The target is a DUF1874 domain-containing protein from Katanobacteria.

Target sequence: MEDKMATTFVGLALADGMFSETATATRRPLTVEEAKNLVEGGVESCCNPSHRTTLDALQQKFGIVVPIPEKAPFVKLTSGDCLIVLSARFPRRLNEGETWNADDVAKAEFKFGLWEIN

Starting minibinder sequence: SDVEEFSVAESRKNIDKVIEEAKRKGLKRAIFRDEFGETFTVSAEMLFDWPEEVLALLDWYALKAEARRQ

Modelled complex:
Amino acid sequence: MEDKMATTFVGLALADGMFSETATATRRPLTVEEAKNLVEGGVESCCNPSHRTTLDALQQKFGIVVPIPEKAPFVKLTSGDCLIVLSARFPRRLNEGETWNADDVAKAEFKFGLWEIN
Amino acid sequence: SDVEEFSVAESRKNIDKVIEEAKRKGLKRAIFRDEFGETFTVSAEMLFDWPEEVLALLDWYALKAEARRQ
Repeated sequence: MEDKMATTFVGLALADGMFSETATATRRPLTVEEAKNLVEGGVESCCNPSHRTTLDALQQKFGIVVPIPEKAPFVKLTSGDCLIVLSARFPRRLNEGETWNADDVAKAEFKFGLWEIN
Repeated sequence: SDVEEFSVAESRKNIDKVIEEAKRKGLKRAIFRDEFGETFTVSAEMLFDWPEEVLALLDWYALKAEARRQ
């Protein structure tokens, strides 16, 4: 029987609902290279199709590829797990069906962090 | 008051309305509640400066609630 293996997750946010009990989590900032290496090293994605445009921007600007899983994950973070949060802020809002253009991506601000769950 | 509750489903549809309301009222925090009573809270700073991250949270809770309905 498989037991508790530590998992590295990747997503666009840390949700309070990812914790079922009292937990301590520590965040450290990641460089672009560190984030890319961690994602390439094996992760489980918390992303869903509505995140496509942001994930495309990450791939375009940094070469960071985050898959969208076939089933929306309801992740629960437990001791030993990590969550990579790839936060992005764009200069404007997208209309329905629109994608970020090159100027939008160039002006976007990104903040990458690793949350380690104790 | 410093805090106000918003619907997850409604806020997901129009986060700009939530942002405008929070600015108008001078809120320090926003609470988002789904149809089953589950909530999450974001600071006004996060809501104003990182709306895509807040949308990601709203999406997560909305999809979870939809799955629970079925």

All structures and binding effects described here come from computation, not measurement.

Trial 1 is R12K, under which predicted affinity for the target goes down. The binder's Arg12, in helix 1, has no steady contact with the target, and the lysine variant cannot be placed on the target with confidence. Both side chains are positive, and the contacts do not explain the drop. The starting sequence remains the working design.

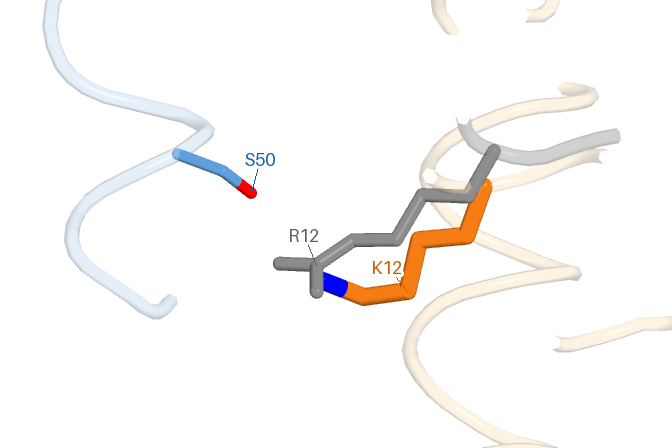
R12K near the target's Ser50, with the old side chain in gray, the new one in orange and target residues in blue. The close-ups each come from a single predicted structure, whose polar contacts are dashed; the discussion ignores those that don't recur across predictions.

In trial 2, the binder with K64L should bind less avidly than the working design. Lys64, in binder helix 4, rests against the target's Phe74. Leucine might seem a natural partner for an aromatic ring, yet the model finds no reliable arrangement for this complex. Extra hydrophobicity alone is apparently no help here, and the swap is dropped.

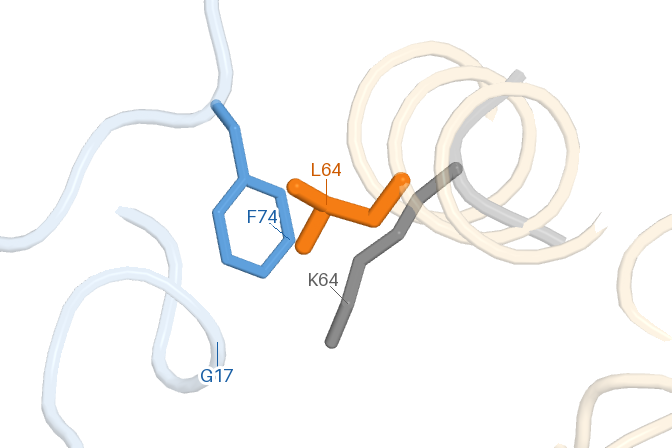
K64L with the target's Gly17 and Phe74.

Trial 3 tests K64N, and this variant shows greatly improved predicted binding. Asn64 lies against the target's Phe74, as lysine did. Elsewhere, the binder's Trp60 gains a hydrogen bond to the backbone of target Val75 and its Trp50 reaches target Glu109, while its Leu63 leaves target Asn48. A short, polar side chain may let this end of the helix settle more comfortably. K64N enters the working design.

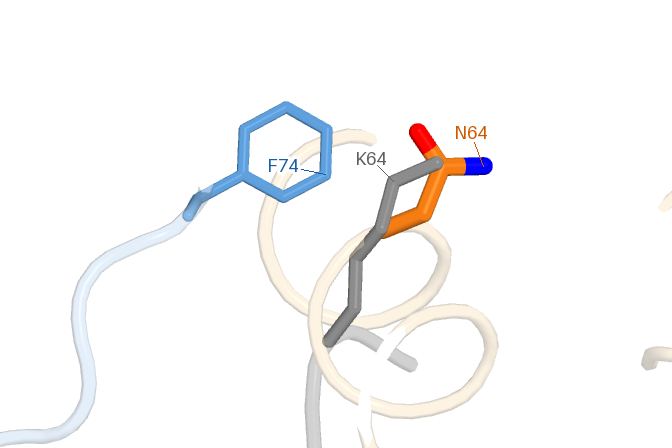
K64N beside the target's Phe74.

Trial 4 applies R12K to this updated binder, and predicted affinity falls sharply. Arg12 only grazes the target's Asn48, and lysine holds no contact. The binder's Ala56 picks up target His51, but its Asp59 loses a hydrogen bond to that histidine and its Trp60 leaves target Ala15. Binder Asp49 also trades its salt bridge with target Arg89 for a backbone hydrogen bond. Arginine may help position the interface indirectly, and it stays.

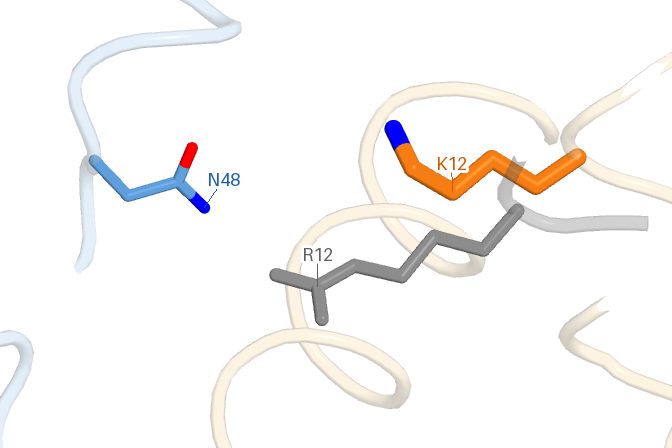
R12K near the target's Asn48.

With P51E, in trial 5, the binder should bind about as avidly as the working design. Pro51, at the start of binder helix 4, touches the target's Arg93. Glutamate keeps that contact and adds a salt bridge, but the neighboring Glu52 loses its own bridge to the same arginine. One ion pair replaces another, which probably explains the even result. Proline is kept.

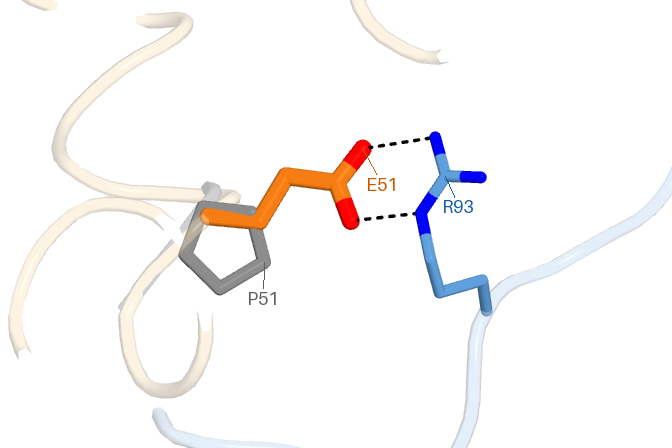
P51E beside the target's Arg93.

The S43T variant of trial 6 shows reduced predicted binding. Position 43 is in strand 3 of the binder, and neither serine nor threonine has a lasting contact with the target. The added methyl group could disturb the binder's own packing, but the interface offers no explanation. Serine stays.

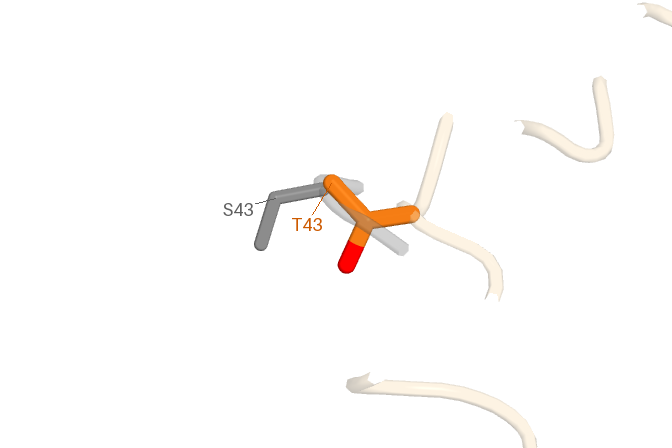
S43T, with no target residue close enough to be drawn.

Under E52Q, in trial 7, predicted affinity drops steeply. Glu52, in binder helix 4, lies against the target's Phe90 and forms a salt bridge with its Arg93. Glutamine has nearly the same shape but no charge, and the variant has no trustworthy placement on the target. This suggests that the negative charge matters, and the swap is set aside.

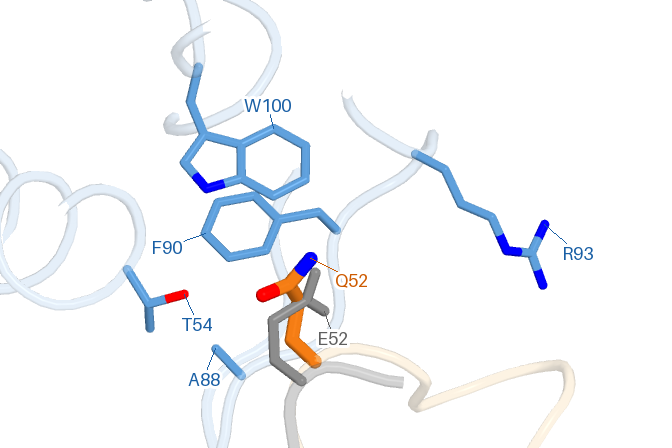
E52Q among the target's Thr54, Phe90, Arg93 and Trp100.

In trial 8, the binder with W60R should bind far less avidly than the working design. Trp60, midway along binder helix 4, covers the target's Ala15, Gly17, Met18, Phe74 and Lys76 and hydrogen-bonds to the Val75 backbone. With arginine, the modelled complex becomes uncertain. A flexible, charged side chain is probably a poor substitute for a broad ring on this largely nonpolar patch. Tryptophan remains.

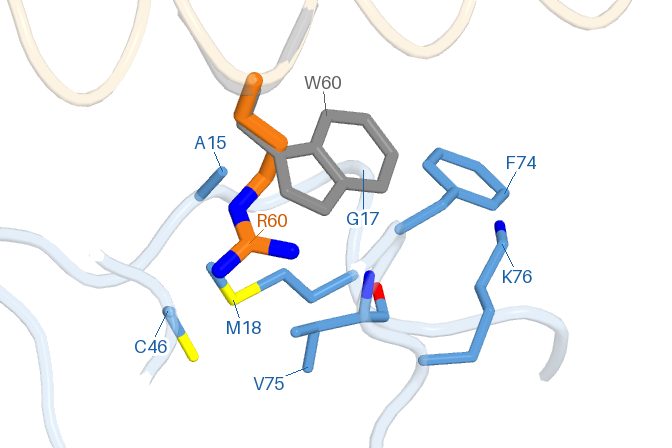
W60R laid onto the earlier design's pose, with the target's Ala15, Gly17, Met18, Phe74, Val75 and Lys76.

Trial 9 is E52D, and the variant shows much weaker predicted binding. Aspartate keeps the salt bridge to the target's Arg93 and adds a hydrogen bond to its Thr54, but gives up the contact with Phe90. Taken with E52Q, this suggests that the position needs both charge and length. Glutamate supplies both and is retained.

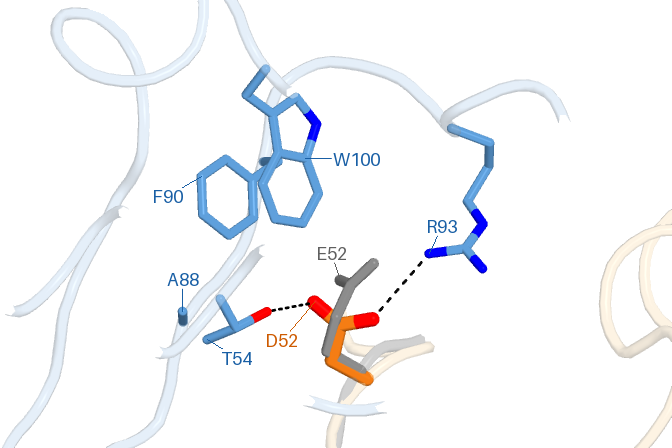
E52D among the target's Thr54, Phe90, Arg93 and Trp100.

Under E53L, in trial 10, predicted affinity goes down markedly. Glu53, in binder helix 4, touches the target's Ala13 and hydrogen-bonds to its Ser87. Leucine keeps the first contact but cannot make the second. Farther along the helix, Trp60 loses the target's Phe74 while Ala67 gains it. The missing hydrogen bond and the shifted helix are both plausible costs, and the swap is discarded.

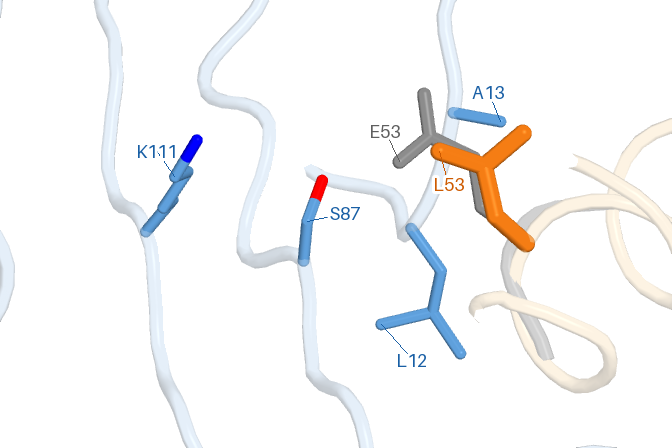
E53L with the target's Leu12, Ala13, Ser87 and Lys111.

The binder with W60Y, in trial 11, should bind about as avidly as the working design. Tyrosine preserves the hydrogen bond to the target's Val75 backbone, but now packs only against Met18 and Pro73. The rest of the binder adjusts: Arg12, Phe40 and the Thr41 backbone engage target Ser50, Ala15 and Asp16, respectively. Meanwhile, binder Asp49 loses its bridge to target Arg89, and binder Asp59 lets go of target Ser50 and His51. These gains and losses may roughly cancel. The working design keeps Trp60.

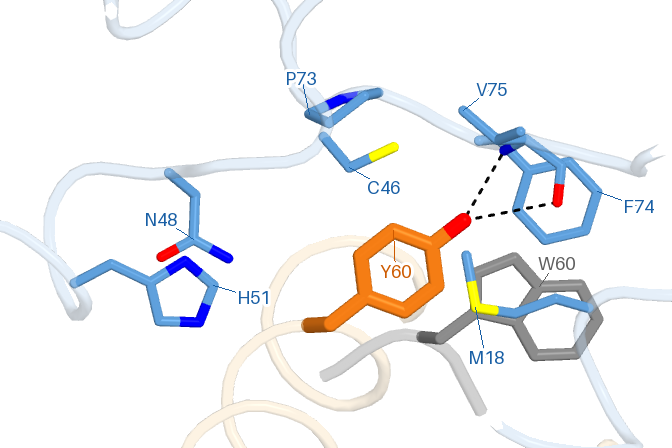
W60Y with the target's Met18, Pro73, Phe74 and Val75.

In trial 12, the D59I variant shows greatly reduced predicted binding. Asp59, in binder helix 4, hydrogen-bonds to the target's Asn48, Ser50 and His51. An isoleucine side chain can make none of these bonds, and no dependable bound structure emerges. This polar cluster appears to need a polar partner, and aspartate stays.

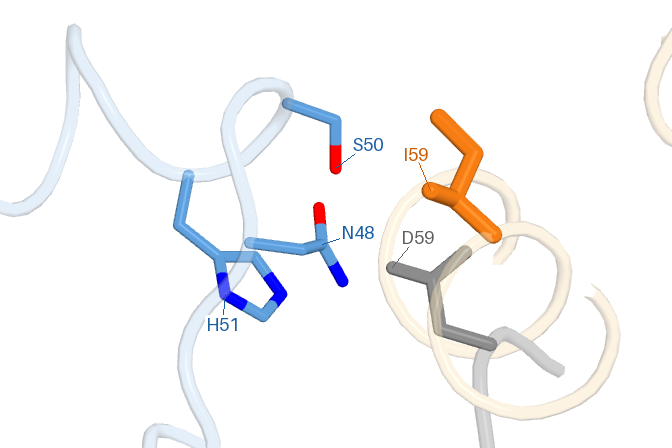
D59I facing the target's Asn48, Ser50 and His51.

Trial 13 is L57I, under which predicted affinity goes up. Both side chains pack from binder helix 4 against the target's Ala13 and Ala15, so the contacts alone do not account for the gain. Isoleucine branches closer to the backbone and may fit these small residues more snugly. L57I joins K64N in the working design.

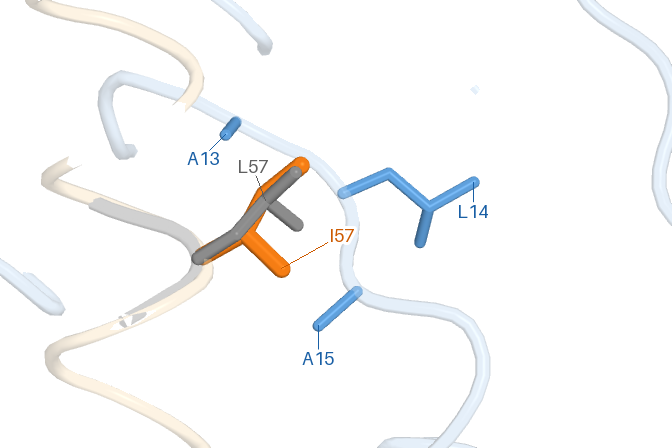
L57I against the target's Ala13, Leu14 and Ala15.

Trial 14 returns to W60Y, now alongside Ile57, and this binder should bind far less avidly than the working design. Tyrosine touches the target's Ala15, Gly17 and Met18 and hydrogen-bonds to the backbones of Gly17 and Val75, but misses Phe74 and Lys76. At the target's Asn48, binder Leu63 gains a contact and binder Asp59 loses a hydrogen bond. The smaller ring also missed Phe74 and Lys76 in trial 11, so the difference may be that the compensating contacts do not appear here. A swap's effect can depend on its neighbors. Trp60 is kept.

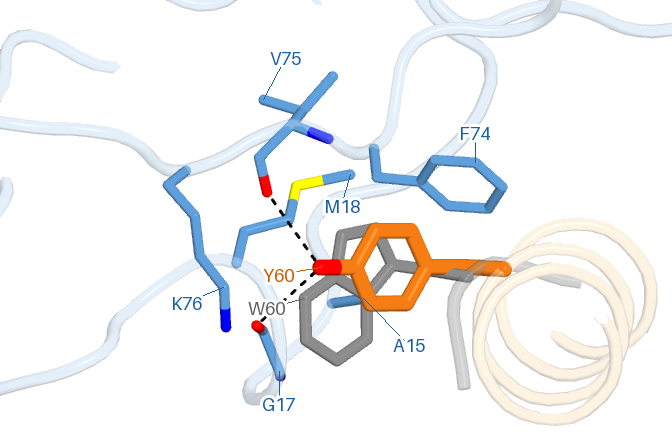
W60Y with the target's Ala15, Gly17, Met18, Phe74, Val75 and Lys76.

The A62I variant of trial 15 shows improved predicted binding. Position 62 is in binder helix 4, and neither side chain makes steady contact with the target. However, the binder's Arg12 gains a hydrogen bond to the target's Ser50. The larger residue may firm up the binder's own packing and so help position that arginine. A62I is carried forward.

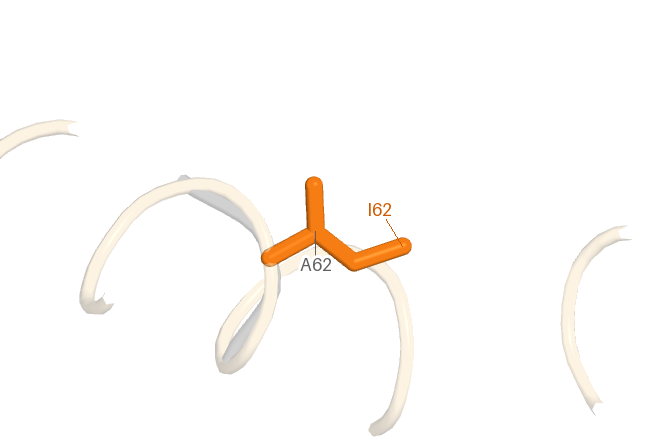
A62I, with no target residue near enough to be drawn.

Under N64D, in trial 16, predicted affinity holds about steady. Aspartate lies against the target's Phe74 just as asparagine does, although the binder's Ala67 loses touch with that ring. Considered with lysine and leucine, this suggests that the position prefers a short, polar side chain, whether neutral or acidic. Asn64 stays.

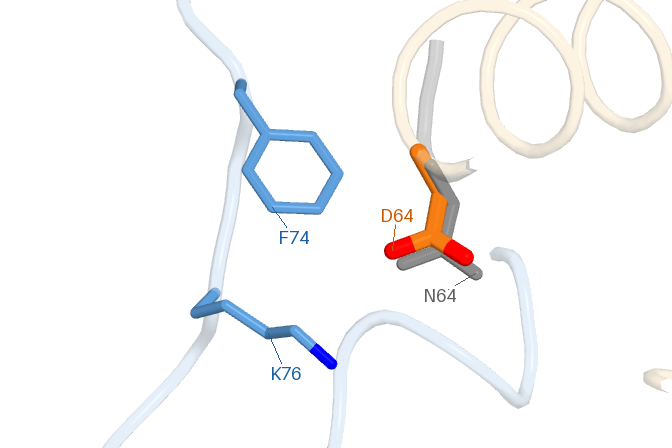
N64D near the target's Phe74 and Lys76.

The best design overall carries K64N, L57I and A62I. It is predicted to bind far better than the starting binder, and its interface is modelled with confidence.

Final sequence: SDVEEFSVAESRKNIDKVIEEAKRKGLKRAIFRDEFGETFTVSAEMLFDWPEEVLAILDWYILNAEARRQ

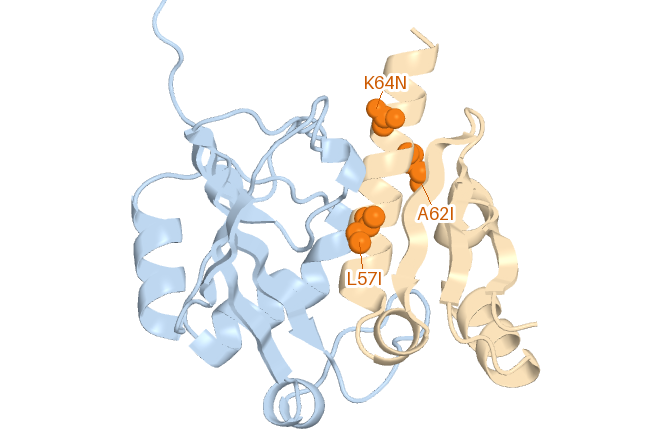
The final complex, with the target in pale blue, the binder in pale orange and side chains that differ from the start as orange spheres.

The predictions favor a binder whose helix 4 matches the target's alternating polar and nonpolar patches. The polar ones call for Glu52 to reach target Phe90 and Arg93, Glu53 to hydrogen-bond to target Ser87, and Asp59 to meet the target's cluster around Asn48 and His51. The nonpolar ones suit Ile57 over target Ala13 and Ala15, Trp60 between target Met18 and Phe74, and a short, polar residue at 64 beside that same ring. The binder's Asp16, Asp49 and Trp50 add contacts with target Arg93, Arg89 and the strand around Ala88, though they were never varied.

At the edge of the interface and behind it, the predictions prefer the binder's Arg12 to lysine, Ser43 to threonine and Ile62 to alanine. They argue against neutralizing or shortening Glu52, putting aliphatic side chains at 53, 59 or 64, and placing arginine at 60, where even tyrosine is an unreliable substitute.